Side-chain swaps in an antibody against an Actinomycetes protein

The starting design is an antibody Fv set against a mostly helical patch of an unannotated protein from an Actinomycetes bacterium. Every structure and outcome here is computed, and none has been confirmed by experiment.

Target: MDIDAVTGDRRAAASIQIETRGALNDVDEIAGIPGVDLLFVGPLDLSYALGIPRQFDHPEFLDALDTVITAGRKAGVPTGILAPTVDAARAYRARGFQFIALSSDSVLLATTIQASVAALTADEQ

Starting design: VH: QVQLQQSGAELARPGASVKLSCKASGYTFTDYGMQWLKQRPGQGLEWIGAIQISLNLPKFTQKFKDKATLTADKSSTTAYMQLSSLASEDSAVYYCARLRPKDKAFAYWGQGTTLTVSS VL: QAVVTQESALTTSPGETVTLTCRSSTGAVDDDNYANWVQEKPDHLFTGLIGGTSTRLPGVPARFSGSLIGDKAALIITGAQTEDEAIYFCALAYSGAWVFGGGTKLTVL

This is the structural model for those sequences.
Amino acid sequence: MDIDAVTGDRRAAASIQIETRGALNDVDEIAGIPGVDLLFVGPLDLSYALGIPRQFDHPEFLDALDTVITAGRKAGVPTGILAPTVDAARAYRARGFQFIALSSDSVLLATTIQASVAALTADEQ
Amino acid sequence: QVQLQQSGAELARPGASVKLSCKASGYTFTDYGMQWLKQRPGQGLEWIGAIQISLNLPKFTQKFKDKATLTADKSSTTAYMQLSSLASEDSAVYYCARLRPKDKAFAYWGQGTTLTVSS
Amino acid sequence: QAVVTQESALTTSPGETVTLTCRSSTGAVDDDNYANWVQEKPDHLFTGLIGGTSTRLPGVPARFSGSLIGDKAALIITGAQTEDEAIYFCALAYSGAWVFGGGTKLTVL
């Protein structure tokens, strides 16, 4: 991810993905870089970087999330995370993330189609 | 064990550029940043900046933002600092150092590279 | 830019307790400054002693301790030894950038 140059009388916004052990270790320093406006976590990539792939309830994974949230709070930079389900989104929001991205577009579309089909078939019964 | 091996002494003319290196070993290079410091004779230490290696994000003090360029080569586990438009005040010993993440201790130091800028 | 201030020189004797201080121009030093103490011995031999205000690095003798005292960071050497004669630098972090003090030359005689 590139940090865009400040232009004219305002600066460009930048989102930095915290998805490697190096970015996690340096998250306070990253949050302090001028032009960084969002710290974002992809939980899958972060879990792989920590050597605990897909173990989203693992204490080390949850500690990493808290590390990012704390760094953002100290620097006044909002934090966000990708959530695969509404239940995960609620948990991440409660933990302190300000921006929650739900699922990829393909998963959201499939979920919406399934809900629509279920609604139509329930009316036939 | 963690080691930071810096390049050898440099002699340069005013107006030239020089590129100093810091070869890291004994740890996963992309898991940590690299700090750079300057010490003039009889002076204290001065922090120049650091590079966050996994994302290739350098940060500098205002004093050095137009003097220094920080880069890293992940395949050779080597960090670099290029100094441009050399002047006599750039004569110093330059250090690379690595922090421990949680307490941010300056735990690991390179041996230093002496730069002499002479006319 | 912040200025970090240390005593320029201190003299002590073997066995005495000596305290070196580290002041920030921006206000009271706290744990978010991650106060560091670094020892310099001849010929540019740098050794990290303390980070995160009070965390002693491995191999550093127990007579070295770090703390916050009032609004400053402090390095306390309890029972100074002749080999402790050195220059001691304090460094404070400000939003991921570091500022070093001018160093304190400690003489032990």
């Amino acid at each position: 991810m590139d940090i865009d140059a400040v232009t004219g009388d305002r600066r460009a916004a930048a989102s930095i993905q915290i998805e490697t052990r190096g970015a996690l270790n340096d998250v306070d320093e990253i949050a302090g870089i001028p032009g960084v406006d969002l710290l974002f976590v992809g939980p899958l990539d972060l879990s792989y970087a920590l050597g605990i792939p897909r173990q989203f309830d693992h204490p080390e994974f949850l500690d990493a999330l808290d590390t990012v949230i704390t760094a953002g709070r100290k620097a006044g930079v909002p934090t966000g995370i990708l959530a695969p389900t509404v239940d995960a989104a609620r948990a991440y929001r409660a933990r302190g993330f300000q921006f929650i991205a739900l699922s990829s577009d393909s998963v959201l579309l499939a979920t919406t189609i399934q809900a629509s089909v279920a609604a139509l078939t329930a009316d036939e019964q | 064990q963690v080691q930071l091996q810096q390049s050898g002494a440099e002699l340069a003319r005013p107006g030239a550029s020089v590129k100093l290196s810091c070869k890291a070993s004994g740890y996963t290079f992309t898991d940590y940043g690299m700090q750079w410091l300057k010490q003039r004779p009889g002076q204290g230490l001065e922090w120049i900046g650091a590079i966050q290696i996994s994302l290739n994000l350098p940060k500098f003090t205002q004093k050095f933002k137009d003097k220094a360029t920080l880069t890293a080569d992940k395949s050779s586990t080597t960090a670099y600092m290029q100094l441009s438009s050399l002047a006599s005040e750039d004569s110093a010993v330059y250090y690379c150092a690595r922090l421990r993440p949680k307490d941010k201790a300056f735990a690991y130091w390179g041996q230093g590279t002496t730069l002499t800028v002479s006319s | 830019q912040a200025v970090v201030t240390q005593e320029s020189a201190l003299t002590t004797s073997p066995g005495e307790t000596v305290t070196l201080t580290c002041r920030s121009s921006t206000g009271a030093v706290d744990d978010d400054n991650y106060a560091n103490w670094v020892q310099e011995k001849p010929d540019h031999l740098f050794t990290g002693l303390i980070g995160g205000t009070s965390t002693r690095l491995p191999g550093v003798p127990a007579r070295f301790s770090g703390s916050l005292i009032g609004d400053k960071a402090a390095l306390i050497i309890t029972g100074a030894q002749t080999e402790d004669e050195a220059i001691y630098f304090c460094a404070l972090a400000y939003s991921g950038a570091w500022v070093f003090g001018g160093g304190t030359k400690l003489t032990v005689l």

Numbering runs sequentially along each chain. In the heavy chain, Asp31 rests against target Arg21 and makes a backbone hydrogen bond with Asn25, which Pro101 also touches. Gln52 hydrogen-bonds to target Gly22 and Asp26, Ser54 to target Thr20, and Leu57 and Lys59 lie against target Ile33. Heavy-chain Lys104 forms salt bridges with target Asp28 and Glu29, while light-chain Asp32 and Tyr34 hold target Lys74. Each variant is compared with the baseline, the best design so far.

Is it true that heavy-chain Tyr32→Arg with light-chain Asp32→Gln and Tyr34→Lys would leave binding unaffected?

Result: No, predicted binding drops sharply, and the complex cannot be modelled reliably. The light-chain swaps replace both partners of target Lys74 and add positive charge near it. Heavy-chain Tyr32, in CDR-H1, only grazes the target. The loss cannot be pinned on any one swap.

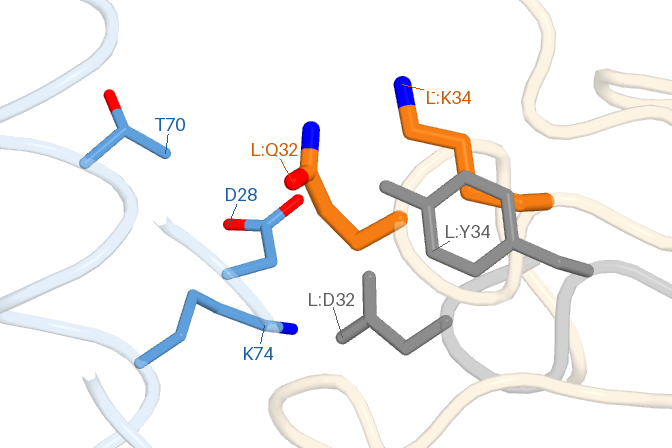
Light-chain Asp32→Gln and Tyr34→Lys near target Asp28, Thr70 and Lys74, with old side chains gray, new ones orange and target residues blue. Dashes in these pictures mark polar contacts in a single prediction; the text goes by what most predictions agree on, which may be fewer bonds.

Pick the right word for the heavy-chain Gly33→Lys variant's binding: stronger or weaker?

Result: Much weaker in the prediction, with no dependable placement. Gly33, in CDR-H1, just reaches target Asp26. Lysine might seem a natural partner for that acid, but there is probably no room for a long side chain.

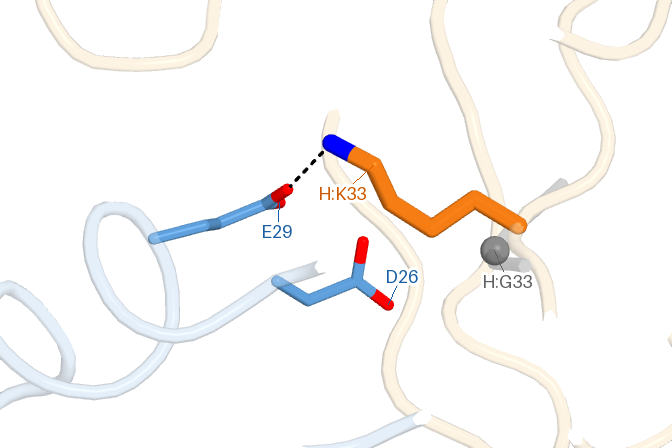
Heavy-chain Gly33→Lys beside target Asp26 and Glu29.

What verdict would you give heavy-chain Asp31→Tyr?

Result: Very unfavourable; computed binding falls steeply and the docking becomes uncertain. Aspartate puts a compact negative group beside target Arg21, and a large neutral ring may suit that spot in neither shape nor charge.

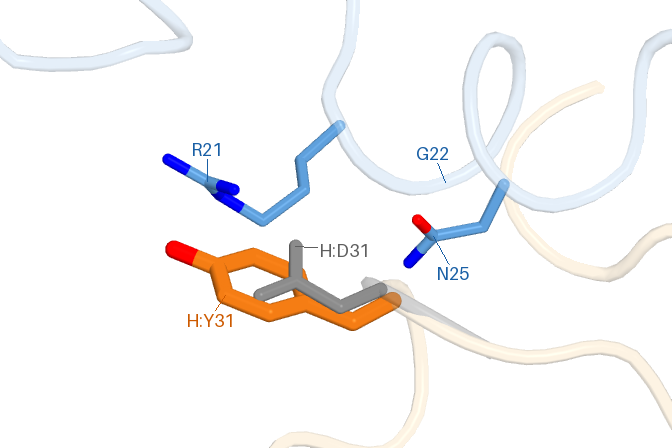
Heavy-chain Asp31→Tyr beside target Arg21, Gly22 and Asn25.

Does heavy-chain Pro101→Asn improve binding?

Result: No, it makes predicted binding worse. Proline rests against target Asn25, and asparagine hydrogen-bonds to it instead. The new bond apparently does not repay the loss of proline's fit or its stiffening of CDR-H3.

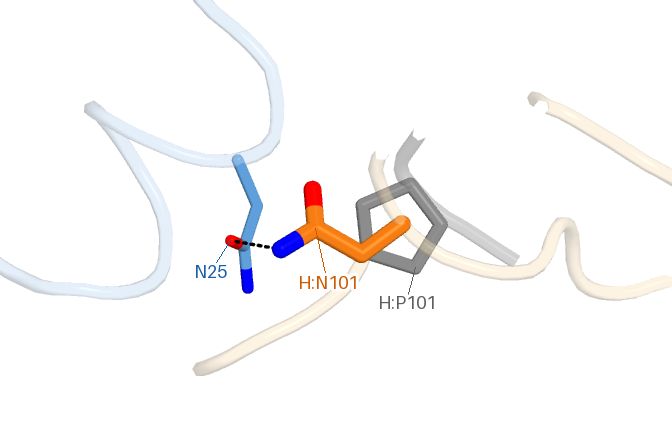
Heavy-chain Pro101→Asn beside target Asn25.

Is it true that heavy-chain Leu55→His would leave binding unaffected?

Result: No, modelled binding drops a long way, and no trustworthy arrangement emerges. Leu55, in CDR-H2, lightly touches target Ile16, Gln17, Ala23 and Ile30. These mostly nonpolar surroundings probably suit leucine better than a polar ring.

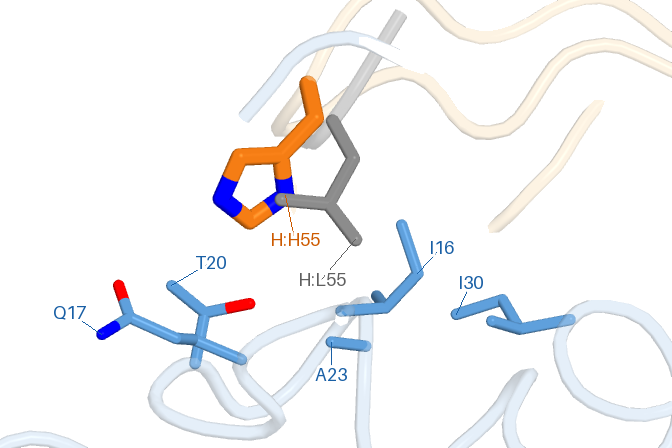
Heavy-chain Leu55→His, laid onto the baseline's pose, near target Ile16, Gln17, Thr20, Ala23 and Ile30.

Is the heavy-chain Asp31→Glu variant's binding stronger or weaker?

Result: Weaker, as predicted. Glutamate keeps the charge, the contact with target Arg21 and the backbone hydrogen bond with Asn25, so the contacts do not explain the decline. Taken with the tyrosine variant, it suggests that side-chain size matters here.

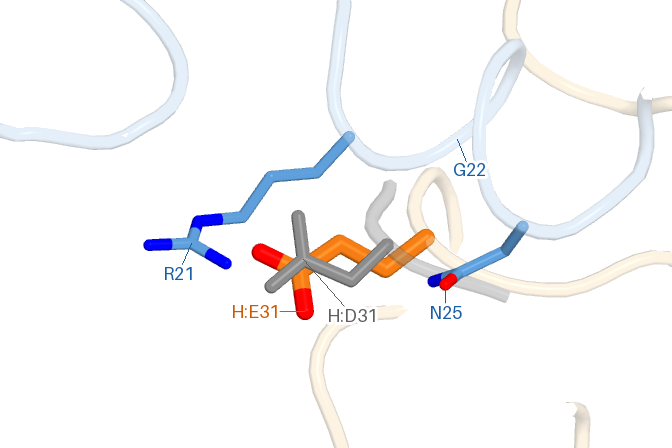
Heavy-chain Asp31→Glu beside target Arg21, Gly22 and Asn25.

What verdict would you give heavy-chain Gly33→Tyr and Pro101→Gln with light-chain Tyr34→Gln?

Result: Very unfavourable; expected binding plunges and the placement is unreliable. The variant removes the proline beside target Asn25 and the tyrosine bonded to Lys74. Crowding near target Asp26 is again plausible, though no swap is isolated.

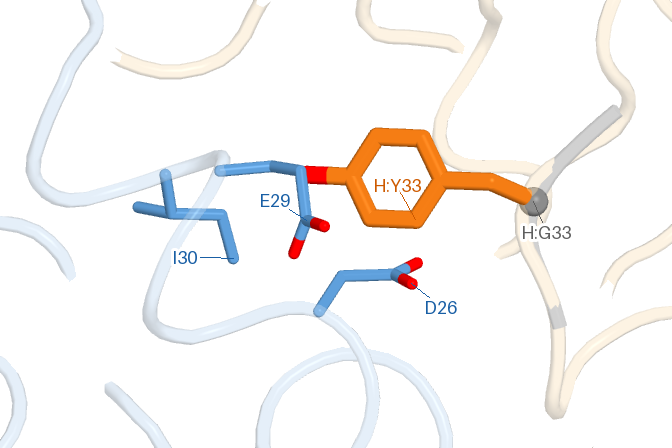
Heavy-chain Gly33→Tyr, laid onto the baseline's pose, near target Asp26, Glu29 and Ile30.

Do heavy-chain Asp31→His, Gln52→Lys and Lys59→Tyr together improve binding?

Result: No, predicted binding is far worse, with no convincing complex. The swaps disturb contacts from target Arg21 through Asp26 to Ile33. Position 31 has already resisted change, but the other two may share the blame.

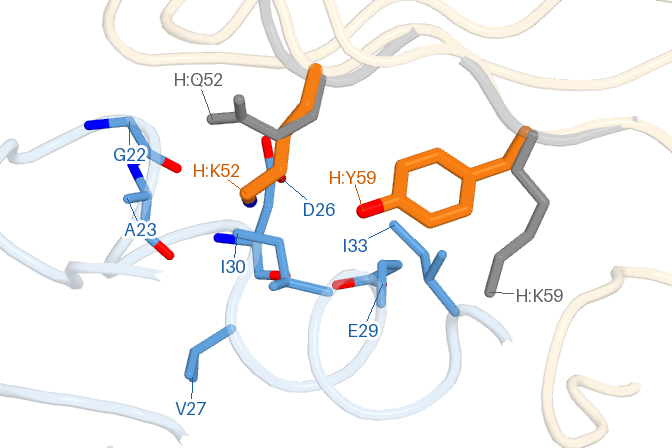
Heavy-chain Gln52→Lys and Lys59→Tyr, laid onto the baseline's pose, near target Gly22, Asp26, Glu29, Ile30 and Ile33.

Is it true that heavy-chain Tyr32→Ile and Gly33→Glu with light-chain Asp32→Glu would leave binding unaffected?

Result: No, computed binding drops steeply, and the Fv's position is left in doubt. The light-chain swap keeps a negative charge available for target Lys74. Heavy-chain Glu33 would bring both bulk and like charge toward target Asp26 and Glu29, making it a likely but unproven cause.

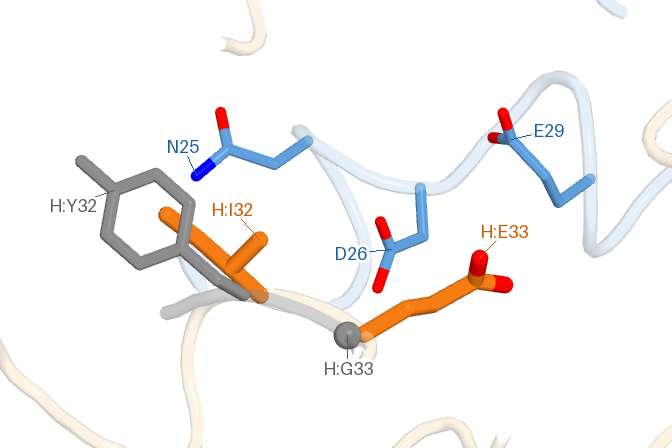
Heavy-chain Gly33→Glu and Tyr32→Ile, laid onto the baseline's pose, near target Asn25, Asp26 and Glu29.

Pick the word for the heavy-chain Gln52→Ala variant's binding: stronger or weaker?

Result: Stronger in the prediction, and this becomes the baseline. Alanine gives up the hydrogen bonds to target Asp26 and the Gly22 backbone but still fits against Asp26 and Ile30. Heavy-chain Ser54 now settles against target Gly22, and Leu55 against Ile30. The smaller side chain seems to let CDR-H2 sit more snugly, outweighing the lost bonds.

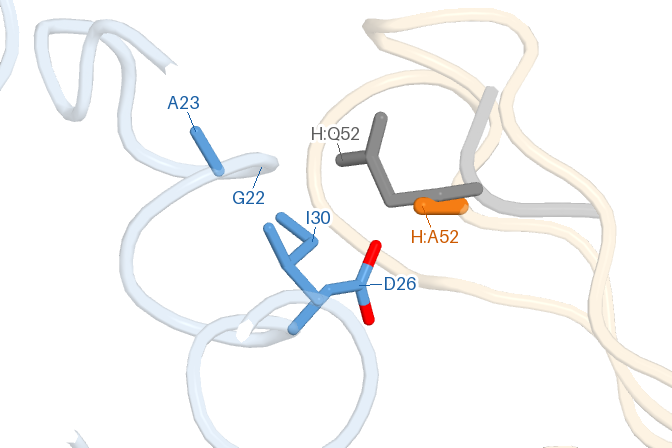
Heavy-chain Gln52→Ala beside target Gly22, Ala23, Asp26 and Ile30.

What verdict would you give heavy-chain Tyr32→Asn and Leu57→Val with light-chain Tyr34→Trp?

Result: Very unfavourable; modelled binding goes well down. Heavy-chain Val57 keeps target Ile33 but loses leucine's contact with Met1, and Leu55 slips away from target Ala23. Light-chain Trp34 loses the hydrogen bond to target Lys74. Heavy-chain Asn32 stays marginal, while Lys104 gains a bond to the target Asn25 backbone. Thinner nonpolar contact may be responsible, but the effects cannot be separated.

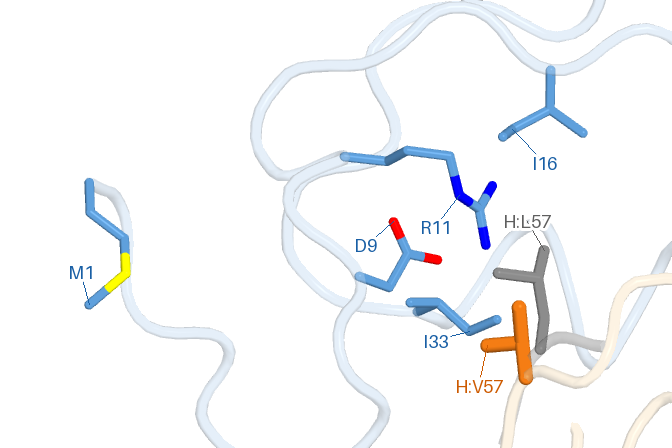
Heavy-chain Leu57→Val near target Met1, Asp9, Arg11, Ile16 and Ile33.

Does light-chain Tyr34→Lys alone improve binding?

Result: No, the prediction is roughly neutral, so Tyr34 stays. The hydrogen bond to target Lys74 disappears, and lysine finds no lasting partner. Meanwhile heavy-chain Leu57 gains contact with target Ile16, and Lys104 bonds to the target Asn25 backbone. The tyrosine's bond appears dispensable or readily offset, hinting that the first variant suffered from its other swaps.

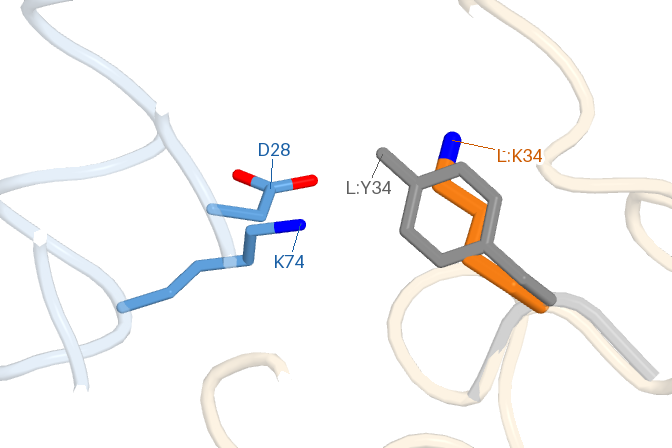
Light-chain Tyr34→Lys near target Asp28 and Lys74.

Is it true that heavy-chain Thr30→Ser, Ser54→Lys and Lys59→Val would leave binding unaffected?

Result: No, expected binding drops heavily, and the modelled arrangement is unreliable. Thr30 only skims target Gly22, but Ser54 lies against it and bonds to the target Ala23 backbone, where lysine may not fit. Valine also cannot reproduce Lys59's side-chain reach along target Gly32 and Ile33. Either change could matter.

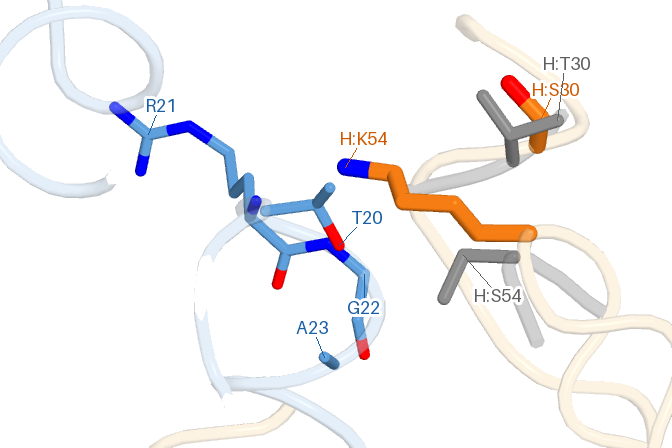
Heavy-chain Ser54→Lys and Thr30→Ser, laid onto the baseline's pose, near target Thr20, Arg21, Gly22 and Ala23.

Is binding stronger or weaker with heavy-chain Tyr32→His and Leu99→Arg plus light-chain Ser95→Val?

Result: Predicted binding is stronger, and all three swaps join the baseline. In CDR-H3, Arg99 turns a faint contact with target Glu29 into a salt bridge. In CDR-L3, serine brushes target Asp28 and Gly32, whereas valine nestles against Lys74 and Ala75. Heavy-chain His32 remains peripheral, and Leu57 gains target Ile16. Charge pairing and added nonpolar contact could both help, though neither is tested alone.

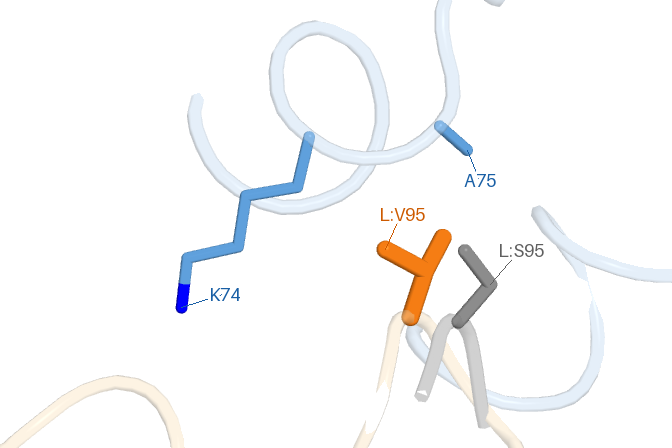
Light-chain Ser95→Val beside target Lys74 and Ala75.

What verdict would you give heavy-chain Lys104→Arg?

Result: Favourable; computed binding goes up, and the swap is carried forward. Both side chains form a salt bridge with target Asp28, but arginine's broad charged group may meet the carboxylate better. Heavy-chain Arg99 also gains a hydrogen bond to the target Asn25 backbone, while Ser54 loses its bond to target Thr20.

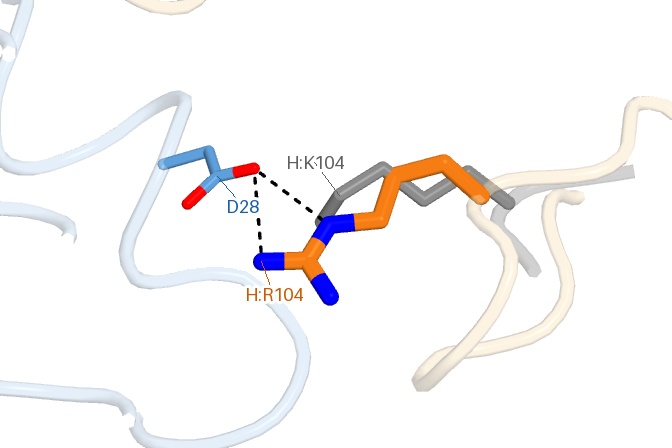
Heavy-chain Lys104→Arg beside target Asp28.

Do heavy-chain Asp31→Leu, Ile53→Glu and Ser54→Asn together improve binding?

Result: No, predicted binding is far worse, and no firm placement is found. The variant removes the acid beside target Arg21, adds one near Asp26, which isoleucine only brushes, and enlarges the residue against Gly22. Any of these could contribute.

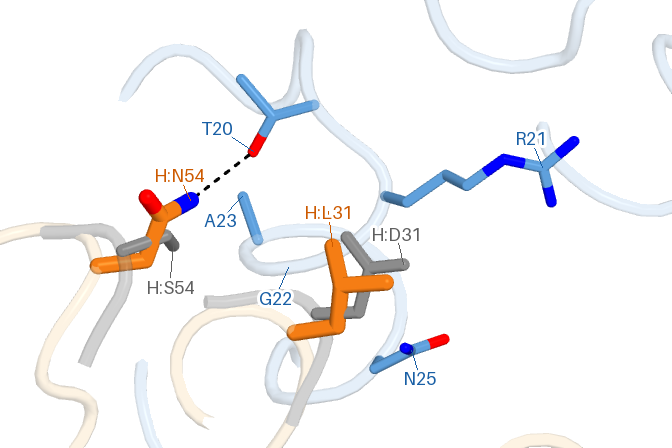
Heavy-chain Ser54→Asn and Asp31→Leu near target Thr20, Arg21, Gly22, Ala23 and Asn25.

The best design overall carries heavy-chain Tyr32→His, Gln52→Ala, Leu99→Arg and Lys104→Arg with light-chain Ser95→Val. Its interface is modelled with confidence, and its predicted binding is far better than that of the start.

Final design: VH: QVQLQQSGAELARPGASVKLSCKASGYTFTDHGMQWLKQRPGQGLEWIGAIAISLNLPKFTQKFKDKATLTADKSSTTAYMQLSSLASEDSAVYYCARRRPKDRAFAYWGQGTTLTVSS VL: QAVVTQESALTTSPGETVTLTCRSSTGAVDDDNYANWVQEKPDHLFTGLIGGTSTRLPGVPARFSGSLIGDKAALIITGAQTEDEAIYFCALAYVGAWVFGGGTKLTVL

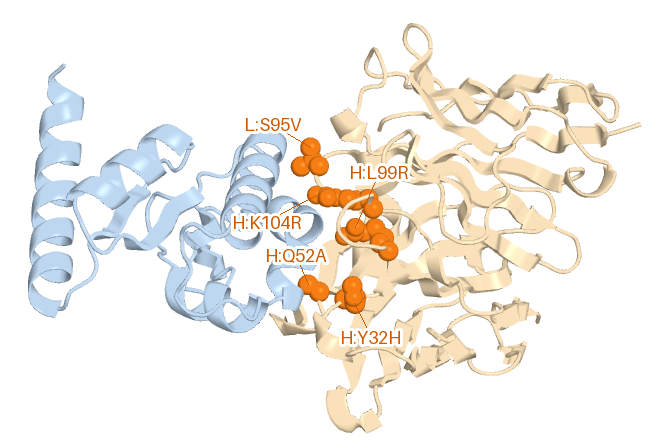
The whole final complex, with the target pale blue, the binder pale orange and side chains that differ from the start shown as orange spheres.

Against this target, the predictions favour a close fit along the helical stretch from Arg21 to Gly32, with charges matched. In the heavy chain, that means small residues at Gly33, Ala52 and Ser54, and arginines at 99 and 104 facing target Glu29 and Asp28. It also means keeping the short acid Asp31 beside target Arg21 and Pro101 against target Asn25. Leu55 and Leu57 supply nonpolar cover for target Ile30, Ile33 and Met1, with Lys59 lying alongside Gly32 and Ile33. In the light chain, Asp32 pairs with target Arg73 and Lys74, and nonpolar Val95 meets Ala75, while Tyr34 looks less essential.

The predictions argue against larger side chains at heavy-chain 31 and 33, a polar ring at 55, and trading a snug fit for a hydrogen bond. Enlarging heavy-chain Ser54 or shortening Leu57 or Lys59 also looks risky, although those swaps are seen only in combination with others.